Engineer: The target is a PadR family transcriptional regulator from Bacillota, possibly just one domain of it: MARKNSFFKLDMLLLCIIAKQDCYGYEITKQIKTYSHELIDIKEGTMYPILYKLLDENYISSYEKVIDRKVRVYYHIEEKGKEKLLEMINEFNNAVDGIHNVIKESLGEAYE

The starting binder is a nanobody, numbered sequentially rather than by an antibody scheme: EVQLVESGGGLVQAGGSLRLSCVASGILSDSNILAWYRQPPGNERDWVATIYKGIILYADSVKGRFTVSRDNAKNTLYLQMNSLEPEDTATYYCWDKDRSIWGQGTLVTVSS

Structure prediction before any mutation:
Amino acid sequence: MARKNSFFKLDMLLLCIIAKQDCYGYEITKQIKTYSHELIDIKEGTMYPILYKLLDENYISSYEKVIDRKVRVYYHIEEKGKEKLLEMINEFNNAVDGIHNVIKESLGEAYE
Amino acid sequence: EVQLVESGGGLVQAGGSLRLSCVASGILSDSNILAWYRQPPGNERDWVATIYKGIILYADSVKGRFTVSRDNAKNTLYLQMNSLEPEDTATYYCWDKDRSIWGQGTLVTVSS
Repeated sequence: MARKNSFFKLDMLLLCIIAKQDCYGYEITKQIKTYSHELIDIKEGTMYPILYKLLDENYISSYEKVIDRKVRVYYHIEEKGKEKLLEMINEFNNAVDGIHNVIKESLGEAYE
Repeated sequence: EVQLVESGGGLVQAGGSLRLSCVASGILSDSNILAWYRQPPGNERDWVATIYKGIILYADSVKGRFTVSRDNAKNTLYLQMNSLEPEDTATYYCWDKDRSIWGQGTLVTVSS
């Protein structure tokens, strides 16, 4: 699942956006860029393979919506995805805390 | 050993409200992943909602009608159920993911 996006946890970020509101691909990339204050700029070539894996795992579903005579593919987070999302966020927070502790214990005295 | 005890179930008419409580015998903190599940008569347990820190996610069937909260000082998880419908009839369980423990459940019956 996360091998190609290991540092940024892109699957978690995509689920966060979709959990807030059903949305389509352009909107997802726009919101991640906006919410990260431009620090995370996901390219469509990176995003769609991850969305396809989330669909295959039944964490999300998709549907077509016709708006202004255009067909757009919207993504909806399923209950399985909602349960997984909070677990993913907890695991991420624990990893960040662990990394932070290693840095602090190794370099904190010399740094401050 | 930590135990969970649910209470607040009962018989209520459709459109009514109930508030369920889940009291833990051990310390609860915001870093705990806590959830409500329900089991309708003759069916499997269904996920209702999960809380982790300030993040709460709800099943689509209850979103907008149910509200989860916790009071860490009282080691208590709450489920406020409004606009109850007969399909909400179930035994409601709280679950502590980190400790892998379930409460014994409290029955909610919604009559039409």

Where do they meet?

Analyst: Mainly along a helical stretch of the target from E79 to N93. The binder's CDR2 loop gathers T50, Y52, I55 and L57 around target L86, while framework residues Y37, W47 and D60 meet the charged patch of target E79, K82 and E83. All structures here are modeled, and every verdict on binding is a prediction drawn from them, not a measurement.

Engineer: What happens if the binder takes N to Y at position 32 and K to Y at position 97?

Analyst: Predicted affinity falls. In CDR3, K97 forms a salt bridge with target E87, while N32 in CDR1 has no stable contact. Losing the charge may matter, but the new design cannot be placed reliably. Only substitutions that improve the prediction carry forward, so these are dropped.

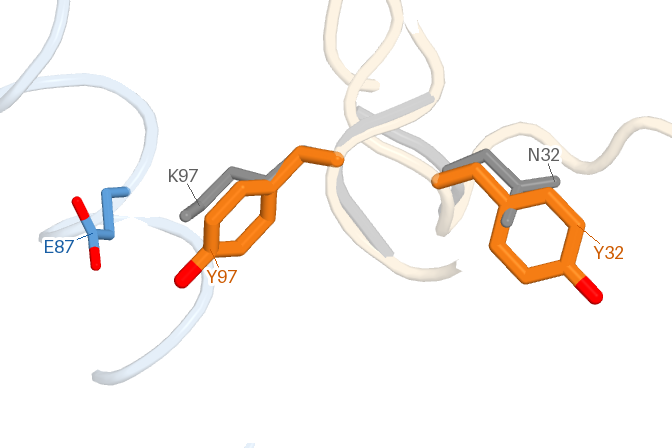
Binder K to Y at position 97 and N to Y at position 32, with old side chains gray, new ones orange and target E87 blue. Each close-up shows one of several predicted models, with close polar atoms joined by dashes; the text follows the consensus of the predictions, so the two can differ.

Engineer: How about I to L at position 55 with Y to I at position 58?

Analyst: That is a large predicted loss against the start. I55 rests against target L86, and the backbone of Y58 hydrogen-bonds to target K82. The altered CDR2 gives no trustworthy arrangement, and neither substitution can be singled out.

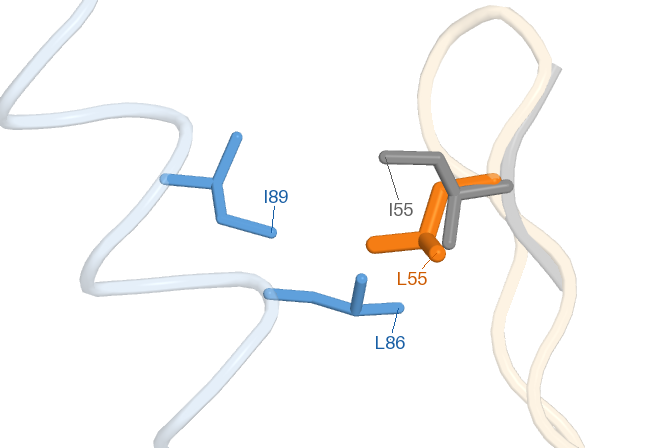
Binder I to L at position 55, overlaid on the earlier pose beside target L86 and I89.

Engineer: And S to Y at position 31 with L to E at position 57?

Analyst: It underperforms the start in silico. S31 only grazes target N90, but L57 lies against target K82 and L86. The new contacts are uncertain, though a carboxylate plausibly suits that leucine poorly, even with a lysine nearby.

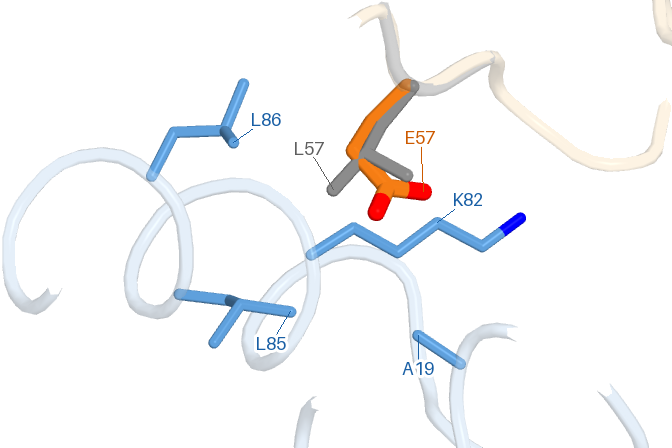
Binder L to E at position 57, overlaid on the earlier pose with target A19, K82, L85 and L86.

Engineer: What of I to H at position 33 with A to R at position 59?

Analyst: Predicted binding is much weaker. I33 in CDR1 contacts target N90, and A59 in CDR2 contacts target E79. Arginine beside a glutamate sounds attractive, but there is no dependable model to support a salt bridge. Either nonpolar contact may suffer from the added polarity.

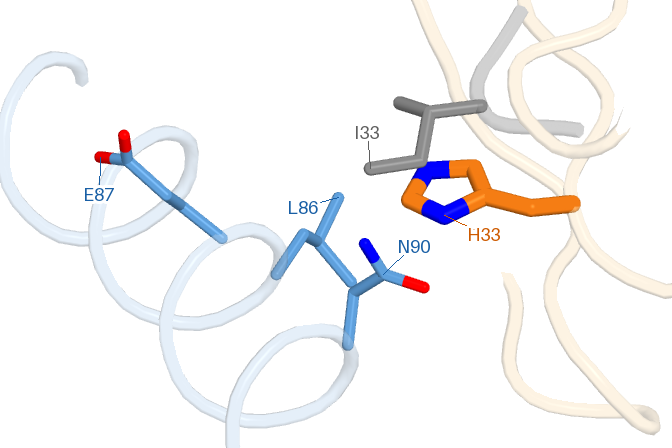
Binder I to H at position 33, near target L86, E87 and N90.

Engineer: What about L to F at position 57 with D to N at position 98?

Analyst: Predicted affinity rises, making this the best design so far. F57 keeps leucine's contacts with target K82 and L86 and also reaches target L85. N98 hydrogen-bonds to target N90, where D98 had no lasting partner. Elsewhere, binder D60 gains contact with target E79, and Y58 loses its backbone bond to target K82. Broader hydrophobic coverage and the neutral amide could both help, and both carry forward.

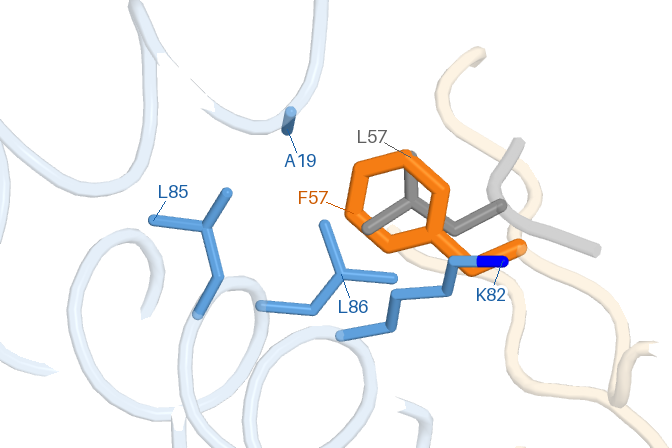
Binder L to F at position 57, among target A19, K82, L85 and L86.

Engineer: From there, what does Y to H at position 52 with A to Y at position 59 do?

Analyst: The calculation strongly disfavors it. Y52 spans target L86, I89 and N90 and hydrogen-bonds to target N93, whereas A59 now only brushes target E79. Histidine may lack tyrosine's reach, but the placement is unresolved and Y59 could also contribute.

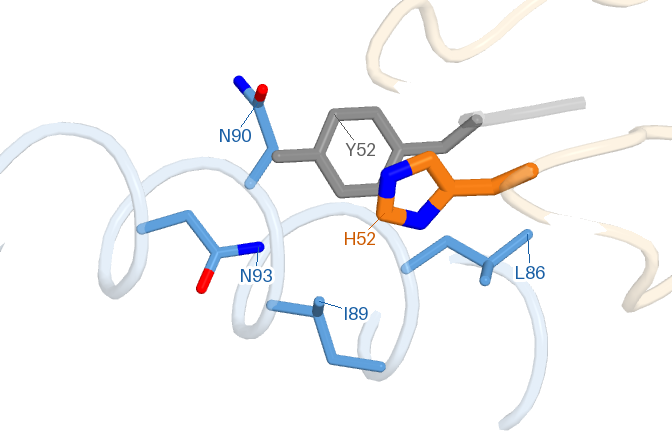
Binder Y to H at position 52, facing target L86, I89, N90 and N93.

Engineer: And Y to S at position 52 with W to N at position 95?

Analyst: Predicted binding weakens. Of tyrosine's contacts, serine retains only a faint touch on target L86, so lost coverage is a likely cause. Neither residue at binder position 95 steadily engages the target, although removing tryptophan could affect the nanobody itself.

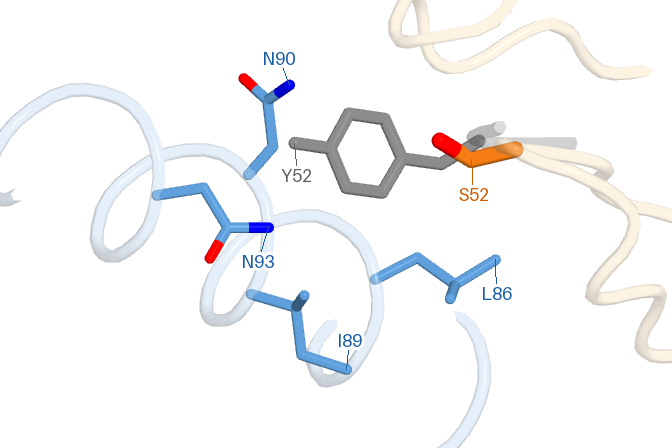
Binder Y to S at position 52, with target L86, I89, N90 and N93.

Engineer: Suppose Y to V at position 52 comes with F to D at position 57?

Analyst: Predicted affinity falls sharply. Both rings that cover target L86 are gone, along with the hydroxyl that bonds to target N93. No credible complex emerges, but a short valine and a charged aspartate seem poor covers for a hydrophobic patch.

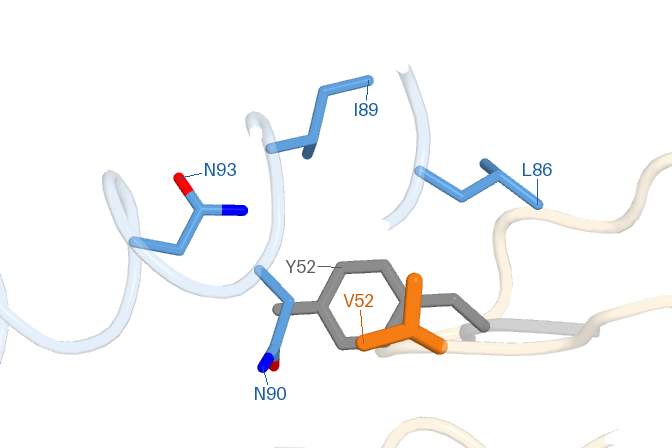
Binder Y to V at position 52, beside target L86, I89, N90 and N93.

Engineer: How does F to Y at position 57 with A to H at position 59 fare?

Analyst: It underperforms badly in silico, and its binding geometry is unclear. Tyrosine adds a hydroxyl to the ring that meets target K82, L85 and L86, while histidine replaces a light contact with target E79. Burying that hydroxyl may be costly, but its effect is not isolated.

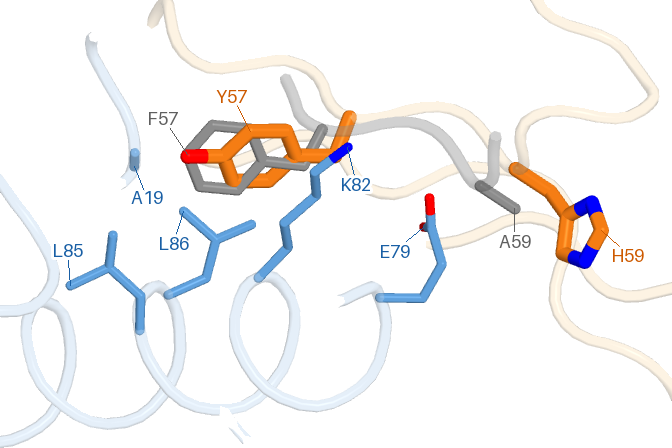
Binder F to Y at position 57 and A to H at position 59, with target A19, E79, K82, L85 and L86.

Engineer: What about A to S at position 59 alone?

Analyst: Predicted affinity is essentially unchanged. Serine skims target E79 just as alanine does, and its hydroxyl gains no evident partner. A59 stays.

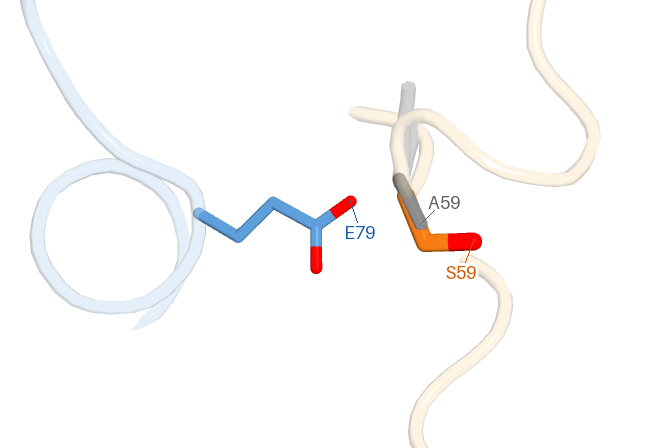
Binder A to S at position 59, next to target E79.

Engineer: And Y to I at position 52 with F to Y at position 57?

Analyst: A large predicted loss follows, with no reliable placement. Isoleucine cannot reproduce the hydrogen bond from Y52 to target N93, and Y57 again adds polarity where phenylalanine meets the target's leucines. Either or both could be responsible.

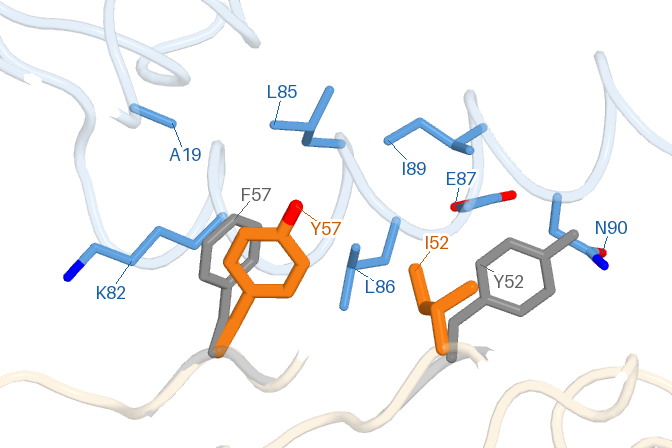
Binder Y to I at position 52 and F to Y at position 57, overlaid on the earlier pose with target A19, K82, L85, L86, E87, I89 and N90.

Engineer: What comes of I to W at position 33 with A to L at position 59?

Analyst: It roughly ties the best design so far in silico, so neither is kept. W33 adds target L86 to isoleucine's contacts with target E87 and N90, and L59 sits more fully against target E79. Binder F57 reaches target A19, while Y58 and D60 regain hydrogen bonds to target K82 and H76, respectively. However, S31 loses its backbone bond to target N90, and target E83 loses its bond to Y37 and contact with W47. The larger side chains appear to fit, with gains and losses perhaps canceling.

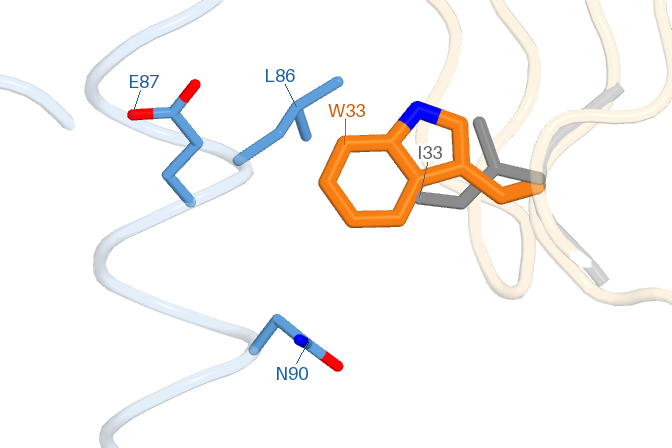
Binder I to W at position 33, with the old binder overlaid on the new pose near target L86, E87 and N90.

Engineer: And I to L at position 33 by itself?

Analyst: This design outperforms in silico and becomes the best design so far. Leucine keeps the contacts with target E87 and N90 and adds target L86, although binder S31 loses its backbone bond to target N90. Leucine and isoleucine are the same size, so the different branching probably gives a closer fit. L33 carries forward.

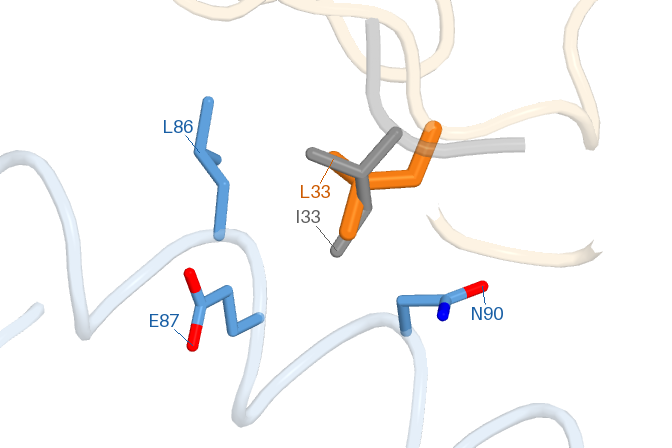
Binder I to L at position 33, alongside target L86, E87 and N90.

Engineer: What about Y to F at position 52 with F to V at position 57?

Analyst: Predicted binding is far weaker, and the new contacts cannot be read with confidence. F52 keeps the ring but lacks the hydroxyl for target N93, while valine offers less surface for target K82, L85 and L86. The pairing leaves the hydroxyl's own worth unknown.

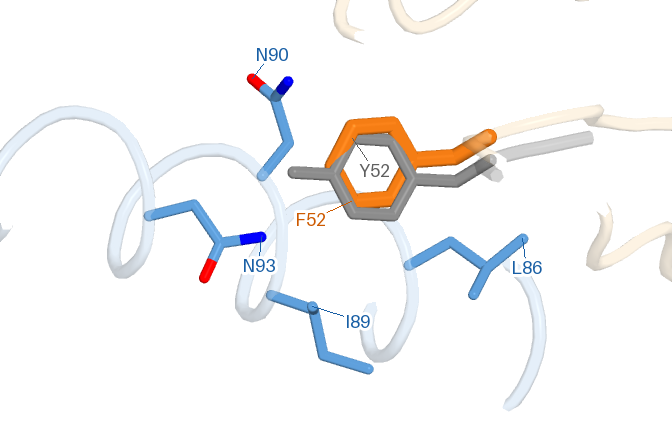
Binder Y to F at position 52, near target L86, I89, N90 and N93.

Engineer: And F to Q at position 57 with N to H at position 98?

Analyst: That pair is heavily disfavored by the calculation. Q57 still meets target L86 but gives up target K82 and L85, and H98 loses asparagine's hydrogen bond to target N90. Thinner contact from both CDR2 and CDR3 likely explains the drop.

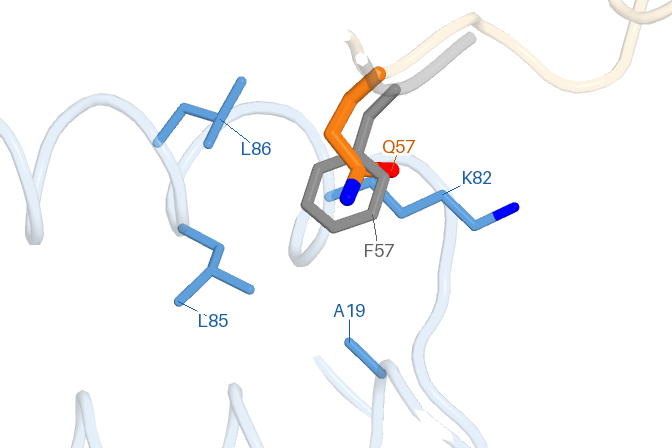
Binder F to Q at position 57, with target A19, K82, L85 and L86.

Engineer: How about S to N at position 31 with F to H at position 57?

Analyst: Predicted affinity falls. N31 turns a glancing contact with target N90 into a backbone hydrogen bond. H57 stays against target L85 and L86 and bonds to the backbone of target K82 instead of lying along that residue. Binder W95 also meets target E87, and K97 bonds to target N90 and touches target E91. These additions do not explain a loss; perhaps burying the more polar ring costs more than they return.

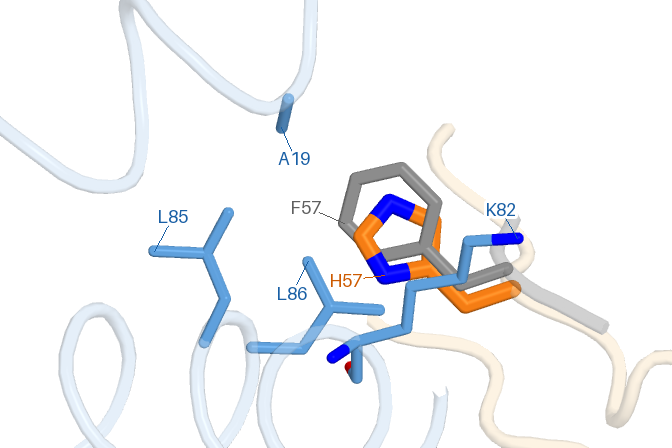
Binder F to H at position 57, among target A19, K82, L85 and L86.

Engineer: What does I to A at position 55 do?

Analyst: Predicted binding holds about level. Alanine still contacts target L86, suggesting that isoleucine's extra bulk contributes little. The best design so far keeps I55.

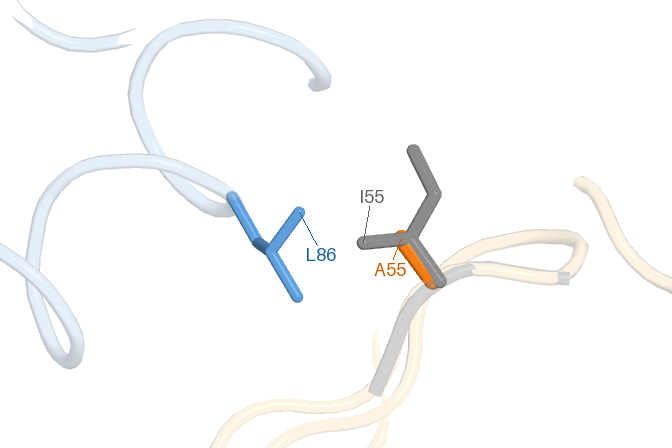
Binder I to A at position 55, beside target L86.

Engineer: And K to V at position 97?

Analyst: It gives a predicted loss. In the best design so far, K97 has only marginal contact with target E87, and valine makes no consistent contact at all. So small a contact change explains little, though a nonpolar side chain may suit this acidic neighborhood poorly.

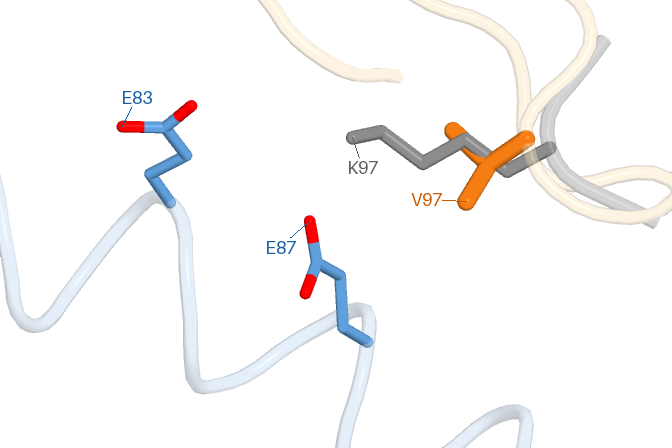
Binder K to V at position 97, near target E83 and E87.

Engineer: What about D to N at position 30 with K to S at position 97?

Analyst: The calculation favors it over the best design so far, and both are kept. S97 replaces lysine's marginal contact with a hydrogen bond to target E87, and binder Y52 regains a hydrogen bond to target N90. Neither residue at position 30 in CDR1 has a stable target contact. Serine offers the more direct explanation, but removing aspartate's charge could also help.

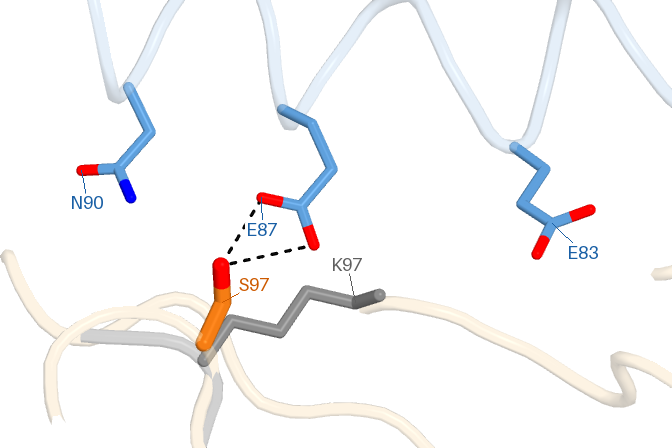
Binder K to S at position 97, with target E83, E87 and N90.

Engineer: Which design comes out best overall?

Analyst: That one, with far stronger predicted binding than the start and a confidently modeled interface. It carries N30, L33, F57, S97 and N98: EVQLVESGGGLVQAGGSLRLSCVASGILSNSNLLAWYRQPPGNERDWVATIYKGIIFYADSVKGRFTVSRDNAKNTLYLQMNSLEPEDTATYYCWDSNRSIWGQGTLVTVSS

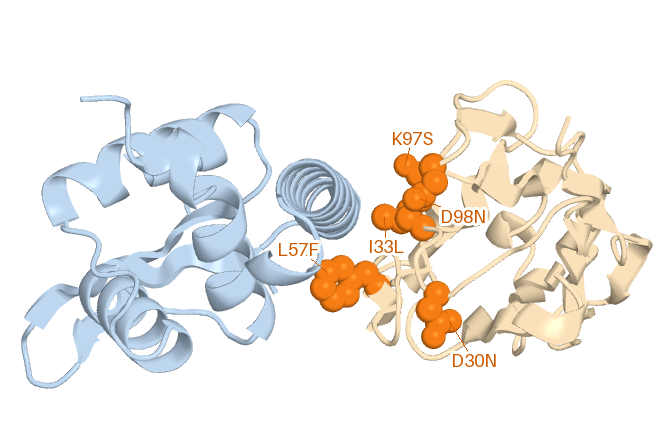
The whole final complex, with the target pale blue, the binder pale orange and side chains that differ from the start as orange spheres.

Engineer: So what does this target want from a binder?

Analyst: The predictions favor hydrophobic cover over target L85, L86 and I89, edged with hydrogen bonds. On the binder, that means leucine at 33, phenylalanine at 57, and tyrosine at 52, which also bonds to target N90 and N93. In CDR3, they favor small, neutral polar groups: S97 for target E87 and N98 for target N90. Only the gain from L33 is isolated; the others come in pairs. Framework Y37, W47 and D60 engage the target's charged patch, though no substitution tests them, and like charges remain close between binder D60 and target E79, and binder K63 and target K82.

Binder position 55 tolerates alanine, and 59 tolerates serine or, alongside W33, leucine, without predicted benefit. The calculation disfavors valine at 97, as well as designs that replace Y52 or put a small, polar or charged side chain at 57, although each of those designs changes two positions at once.